# Designing a minibinder against the toxin RelE

The target is RelE, the toxin of a bacterial addiction module. The site combines its N-terminal strand with neighbouring helices.

Target sequence: MEFIETPTFTRLILELLTDDEYRELQNLLIEDPERGEIIKGGGGIRKVRYALPGRGKSGGIRVIYYLVAKESQILMLLAYPKSRKDNLTDRETAILRSIVKEL

Starting binder, 85 residues: MVAVTVRPYPDGVYVRFLAKGVSEELRRLLEEYDRAFAGFRISPRNKRRFREFLRMLKELIRAANKDSEEARRVFRRIERRFGRR

Structure prediction before any mutation:
């Protein structure tokens, strides 16, 4: 399985997770690539929640990704802390849909 | 089990293998490959060449899940195609 990052995702994930925490998230997606909920109107993008046990209530993050099931590939699109937002806006969702649709 | 992380940059790509439940020989080999990929000339701006790289990288992962000798054969093909000249 390949985890292909966007430059935006790379910048965000390096700020949010340690390398070991990111590997733990990747292992969860390897075990169940469909773990994330489909985002309505996103053209197949998913949101997965990742809790950070050692970081308290505000330590959780959300990761937005797209599963290319035929290729066993995951496009890592966006990450953000739970404390900053819970759900994407309709505008944000439409932008990500247009990016994935052009693939 | 072997997987890979790919982080594209303007003039290169960062590659890192994830390996679980593999022999120590394979683990050491994949660590060597992590370092070797840092020297490869792969730009995501060349979409056709980048897709070819991703296809061959998938082949390497499939080979590594079988045995280390097959992984070495596939890696040599990648190095010939994308390595420094």
């Amino acid at each position: 399985m390949e985890f292909i990052e966007t430059p935006t995702f790379t910048r965000l994930i390096l700020e949010l997770l340690t390398d070991d925490e990111y590997r733990e998230l990747q292992n969860l997606l390897i075990e169940d690539p469909e773990r994330g909920e489909i985002i309505k109107g996103g053209g197949g993008i998913r949101k997965v929640r990742y809790a950070l046990p050692g970081r308290g209530k505000s330590g959780g993050i959300r990761v937005i990704y797209y599963l290319v099931a035929k290729e066993s590939q995951i496009l890592m699109l966006l990450a953000y802390p739970k404390s900053r937002k819970d759900n994407l806006t309709d505008r944000e969702t439409a932008i990500l849909r247009s990016i994935v649709k052009e693939l | 089990m072997v997987a890979v992380t790919v982080r594209p940059y303007p003039d290169g790509v960062y590659v890192r293998f994830l390996a679980k439940g593999v022999s120590e020989e394979l683990r050491r080999l994949l660590e060597e490959y992590d370092r070797a990929f840092a020297g490869f000339r792969i730009s995501p701006r060349n979409k056709r060449r980048f897709r070819e790289f991703l296809r061959m990288l998938k082949e390497l992962i499939r080979a590594a899940n079988k045995d280390s000798e097959e992984a070495r054969r596939v890696f040599r093909r990648i190095e010939r195609r994308f390595g420094r000249r």

All structures and effects on binding described here are computed rather than measured.

At the start, the binder's first strand pairs with the target's: binder Val4 and Val6 form backbone hydrogen bonds along target Met1, Phe3 and Glu5. The binder's second strand and second helix flank this pairing. Each trial is compared with the best design so far, called the reference.

## Val4 to Lys

What happens when binder Val4 becomes Lys? The predicted effect is strongly negative. Val4 bonds to the backbone of target Met1 and Phe3 and rests against Glu2, but with Lys the complex cannot be modelled reliably. Although Lys could attract Glu2, a long, charged side chain may support this strand less well than Val. The edit is dropped.

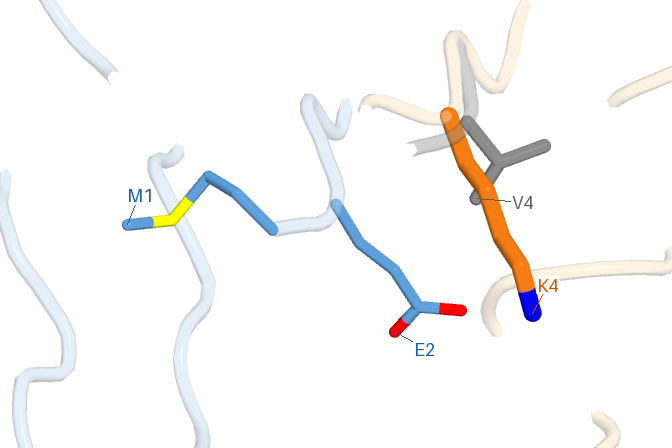
Binder Val4 to Lys near target Met1 and Glu2, with the old side chain gray, the new one orange and target residues blue. Throughout, dashed lines are the polar contacts of just the one model drawn; the description keeps to bonds found in a majority of the models.

## Leu18 to His and Leu54 to Gln

How does the binder fare with Leu18 to His and Leu54 to Gln? The predicted effect is negative, so neither stays. On the second strand, His18 keeps Leu's contact with target Gln26 and adds a hydrogen bond. On the second helix, Gln54 only grazes target Ile4, which Leu sits against, and binder Lys58 loses its salt bridge to target Glu2. Lost hydrophobic packing is a plausible cause, though either edit could be responsible.

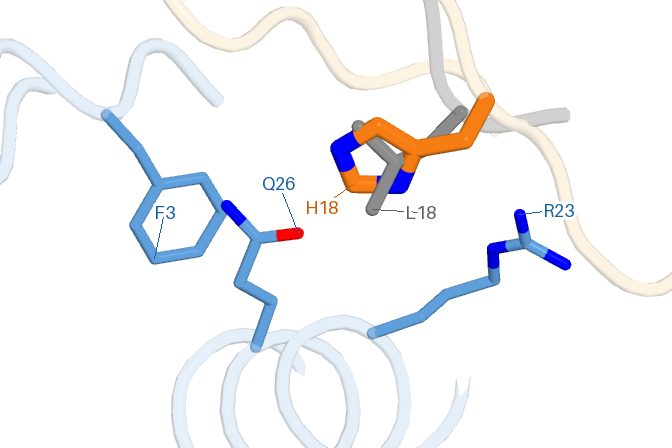
Binder Leu18 to His near target Phe3, Arg23 and Gln26.

## Arg51 to Lys and Lys58 to Gly

What follows from Arg51 to Lys and Lys58 to Gly in the second helix? Together they have a positive predicted effect and become the reference. Position 51 has no lasting hold on the target with either residue. Gly58 gives up Lys's salt bridge to target Glu2 and hydrogen bond to the Glu71 backbone. The contacts do not explain the gain, but that salt bridge appears dispensable.

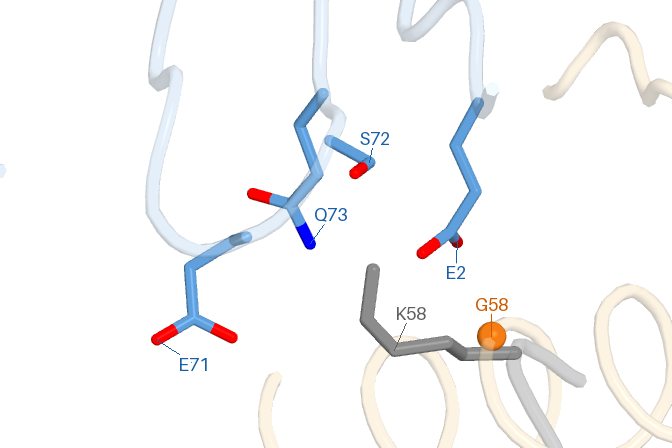
Binder Lys58 to Gly near target Glu2, Glu71 and Gln73.

## Arg7 to Leu

How does Arg7 to Leu, in the first strand, turn out? The predicted effect is strongly negative, and Arg stays. Arg7 lies against target Glu5 and Thr10 and forms a salt bridge with Glu5. Leu still touches Glu5 but loses both the charge pairing and Thr10, suggesting that charge and reach matter here. A new salt bridge between binder Lys47 and target Glu102 does not make up the loss.

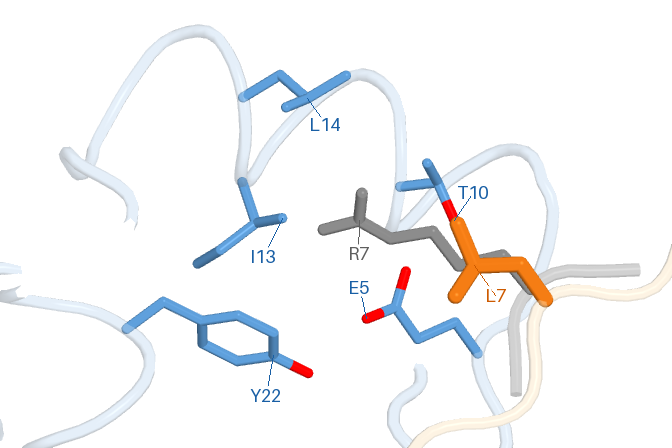
Binder Arg7 to Leu near target Glu5, Thr10 and Tyr22.

## Ala3 to Leu and Val6 to Leu

What comes of Ala3 to Leu with Val6 to Leu? The pair is discarded for a large negative predicted effect. In the reference, Ala3 touches target Met1, while Val6 bonds to the Phe3 and Glu5 backbone and contacts Ile4. With both leucines, no dependable binding arrangement emerges. Extra bulk at either position may disturb the paired strands.

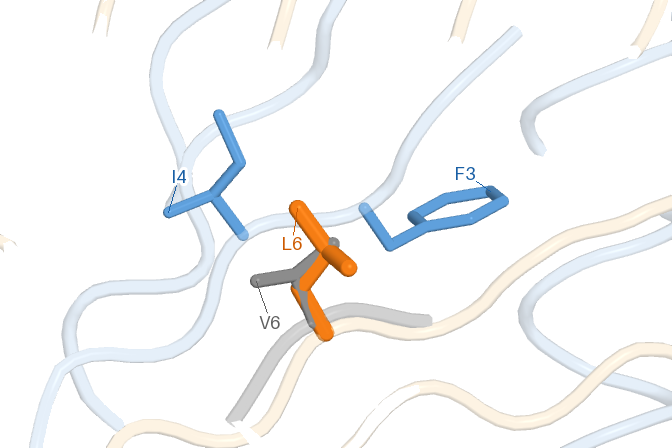
Binder Val6 to Leu near target Phe3 and Ile4.

## Arg7 to Tyr

And if binder Arg7 becomes Tyr? The predicted effect is negative, and the reference stands. Tyr reaches both target Glu5 and Thr10 but cannot form the salt bridge. Elsewhere, binder Thr5, Pro8 and Lys47 gain contacts, while Leu18 leaves target Gln26. Tyr costs less than Leu, which fits the idea that reaching Thr10 helps but cannot replace the charge.

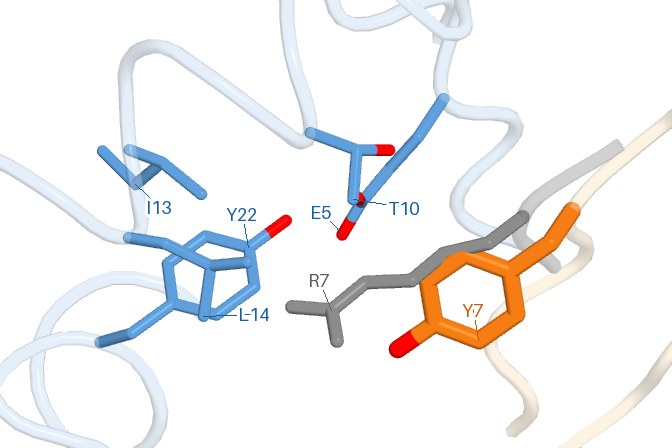
Binder Arg7 to Tyr near target Glu5, Thr10 and Tyr22.

## Asp34 to Glu

What does Asp34 to Glu do in the binder's first helix? Its predicted effect is positive, and it joins the reference. Neither residue makes sustained contact with the target, so the interface offers no explanation. Glu generally suits helices better than Asp and may steady the binder's fold.

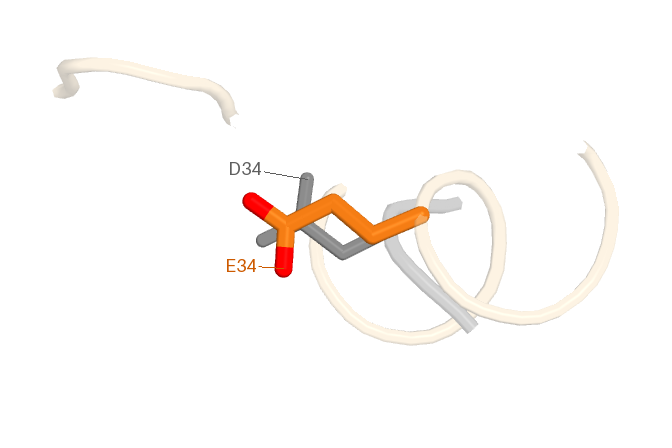
Binder Asp34 to Glu, with no target residue close enough to draw.

## Val4 to Leu and Leu54 to Lys

How do Val4 to Leu and Leu54 to Lys fare together? The predicted effect is negative, and both are dropped. Leu4 preserves the backbone bonds and the contact with target Glu2, and Lys54 still meets target Ile4, so the contacts leave the loss unexplained. Leu favors strands less than Val does, and Lys is a less hydrophobic partner for Ile4; either could matter.

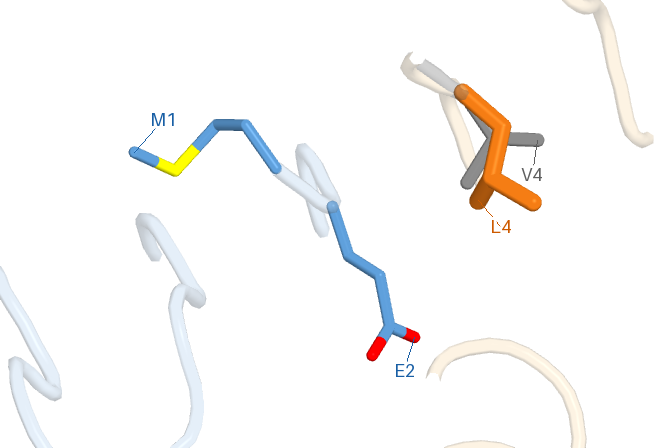
Binder Val4 to Leu near target Met1 and Glu2.

## Pro8 to Lys and Gly12 to Arg

What results from Pro8 to Lys and Gly12 to Arg? A positive predicted effect makes this the new reference. Like Pro, Lys8 only brushes target Glu5 and Pro7, now also grazing Ile4; position 12 has no regular target partner before or after. Binder Arg16 regains its starting salt bridge to target Asp19, and Leu18 reaches target Arg23, although Val6 leaves Ile4. Pro and Gly are both poor strand formers, so replacing either may improve how the sheet sits.

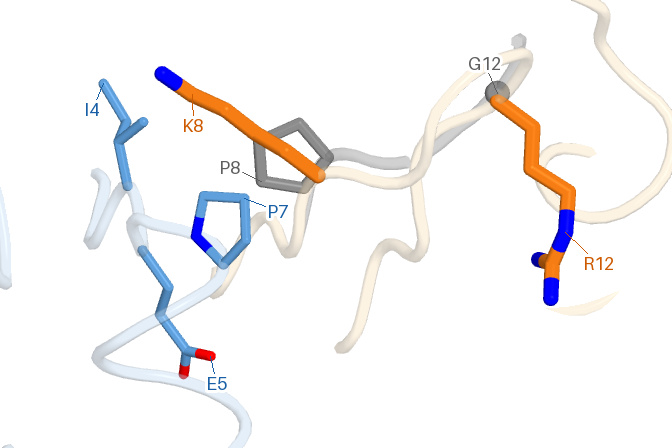
Binder Pro8 to Lys and Gly12 to Arg, with target Ile4, Glu5 and Pro7.

## Lys8 to Arg and Phe50 to Tyr

What about Lys8 to Arg with Phe50 to Tyr? The predicted effect is negative, so neither is kept. Position 8 remains at the fringe of the interface, and position 50, in the second helix, still only skims target Ile4. Binder Ile61 loses a contact it has by now formed with target Met1. This could reflect a shifted helix, but the cause is unclear.

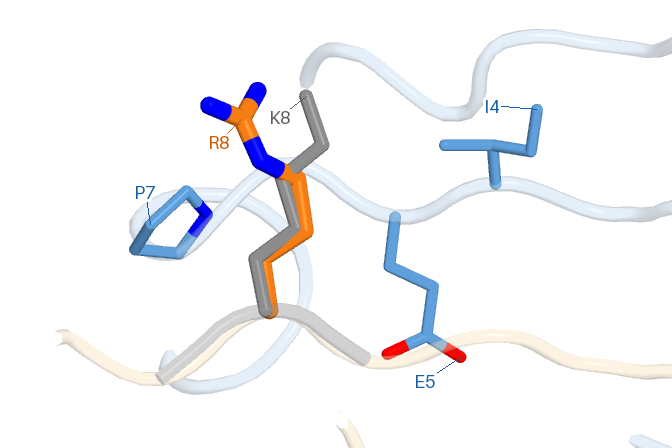
Binder Lys8 to Arg near target Ile4, Glu5 and Pro7.

## Ala3 to Asp and Arg7 to Gln

How does the design respond to Ala3 to Asp and Arg7 to Gln? The pair has a negative predicted effect and is set aside. Asp3 adds a hydrogen bond to the target Met1 backbone and reaches Ile30. Gln7 keeps target Thr10 but trades the Glu5 salt bridge for a hydrogen bond. Binder Thr5 and Lys8 gain packing, while binder Met1, Arg16 and Ile61 lose contacts. The result fits a preference for positive charge at position 7, though Asp3 may contribute.

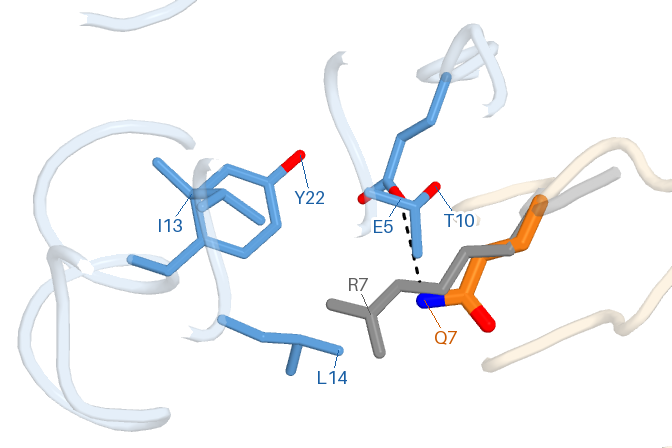
Binder Arg7 to Gln near target Glu5, Thr10 and Tyr22.

## Pro44 to Ala

What does the loop edit Pro44 to Ala bring? The predicted effect is roughly neutral, and the reference keeps Pro. Neither residue engages the target consistently, and the loop seems to tolerate losing Pro's rigidity.

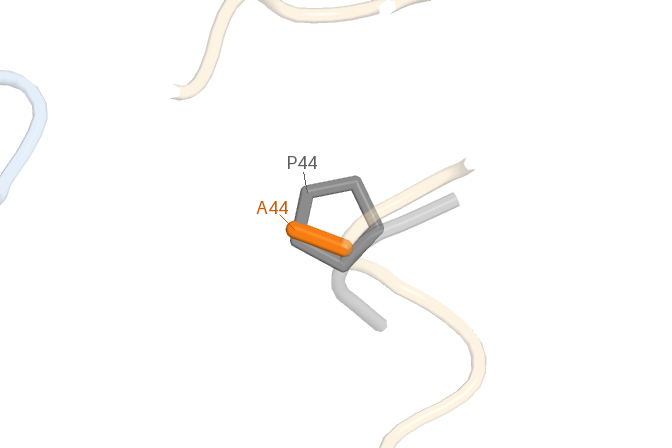
Binder Pro44 to Ala, with no target residue within drawing range.

## Leu54 to Phe

What happens with Leu54 to Phe? The predicted effect is strongly negative, and Leu remains. Phe keeps target Ile4 and also reaches Glu2 and Gln73, but binder Leu18 loses target Arg23 and Ile61 loses target Met1. The larger ring may wedge the binder out of position, despite touching more of the target itself.

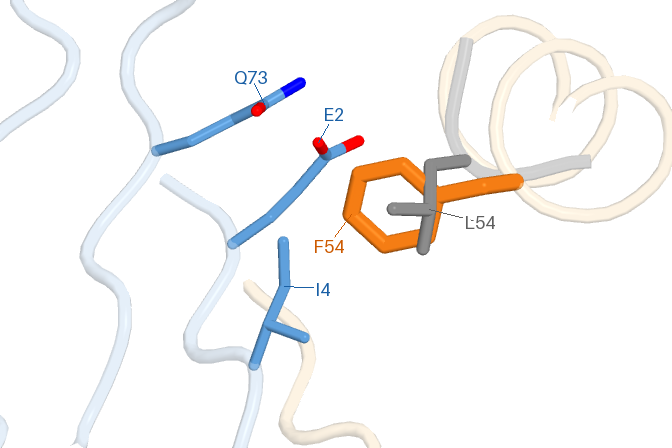
Binder Leu54 to Phe near target Glu2, Ile4 and Gln73.

## Tyr14 to Arg and Leu18 to Ile

How do Tyr14 to Arg and Leu18 to Ile, both in the second strand, compare with the reference? Their predicted effect is about neutral, and they are not carried forward. Position 14 finds no stable target partner either way. Ile18 retains target Arg23 and Gln26 and adds Phe3. Either aliphatic residue seems acceptable here, unless the edits offset each other.

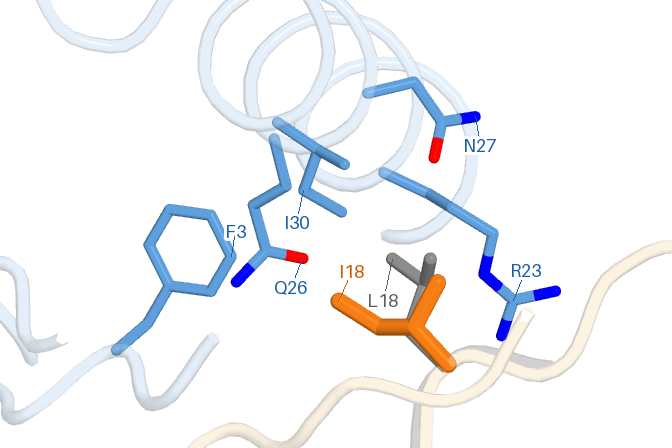
Binder Leu18 to Ile near target Phe3, Arg23 and Gln26.

## Val6 to Tyr and Leu54 to Ile

What is the result of Val6 to Tyr with Leu54 to Ile? The predicted effect is strongly negative, and both are dropped. Tyr6 keeps the backbone pairing, touches target Ile4 and hydrogen-bonds to Glu2. Ile54, however, loses target Ile4, and binder Ile61 loses target Met1, while Thr5 gains target Phe3. The ring may crowd the second helix, or Ile may fit poorly; this trial cannot separate the two.

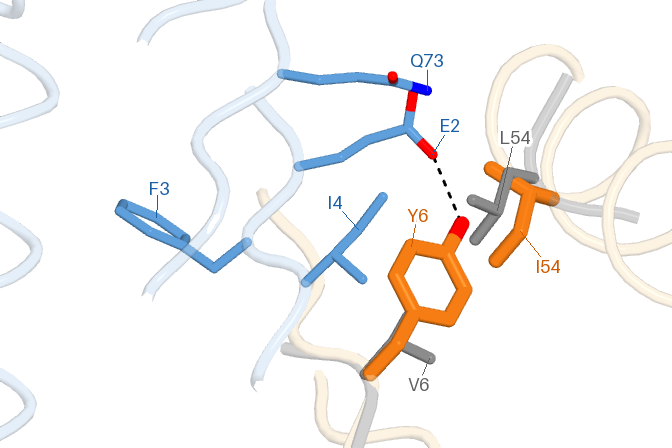
Binder Val6 to Tyr and Leu54 to Ile near target Glu2, Phe3, Ile4 and Gln73.

## Phe50 to Tyr and Lys51 to Asp

What do Phe50 to Tyr and Lys51 to Asp produce? The reference stands, as the predicted effect is negative. Tyr50, like Phe, grazes target Ile4, while Asp51 loses Lys's faint contact with target Leu103. Binder Gly58 gains a backbone hydrogen bond to target Glu2, but Leu54 and Ile61 lose target Ile4 and Met1. The second helix may have shifted. Both trials containing Tyr50 lose the Met1 contact, though neither isolates that edit.

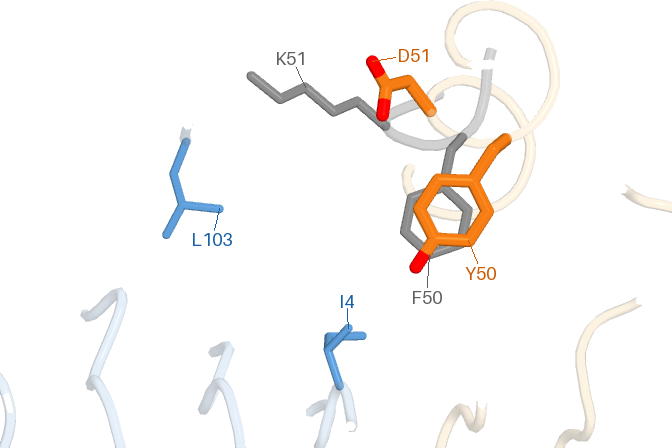
Binder Phe50 to Tyr and Lys51 to Asp near target Ile4 and Leu103.

## What this target wants from a binder

The best design carries Pro8 to Lys, Gly12 to Arg, Asp34 to Glu, Arg51 to Lys and Lys58 to Gly. Its interface is modelled with confidence, and its predicted binding is far better than at the start, although none of the new side chains makes a firm target contact.

Final sequence: MVAVTVRKYPDRVYVRFLAKGVSEELRRLLEEYERAFAGFRISPRNKRRFKEFLRMLGELIRAANKDSEEARRVFRRIERRFGRR

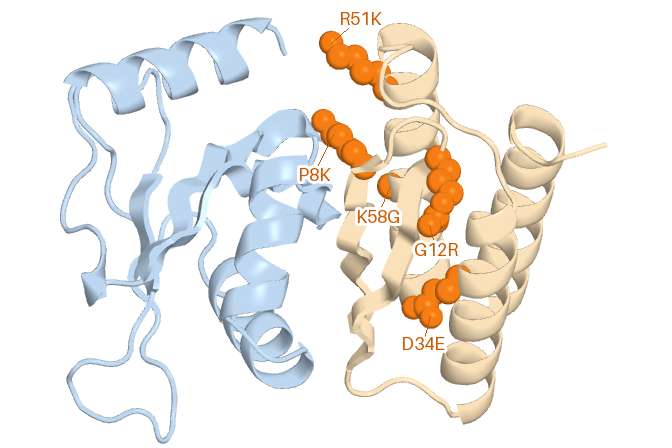
The final complex, with the target pale blue, the binder pale orange and side chains that differ from the start as orange spheres.

The predictions favor a binder strand paired with target Met1 to Glu5, with compact, strand-forming Val at positions 4 and 6 and a long, positive Arg7 spanning target Glu5 and Thr10. On the helix side, they favor Leu54 against target Ile4, with Ile61 on target Met1. On the second strand, the best design has Arg16 paired with target Asp19 and an aliphatic residue at 18 against target Arg23 and Gln26.

They disfavor Lys at position 4, uncharged residues at 7 and Phe at 54. Larger residues at 6, other replacements at 54 and Tyr at 50 also look unfavorable, though they appear only in paired edits. Added contacts alone are a poor guide: the predicted gains come from edits at or beyond the rim that leave the strand pairing intact.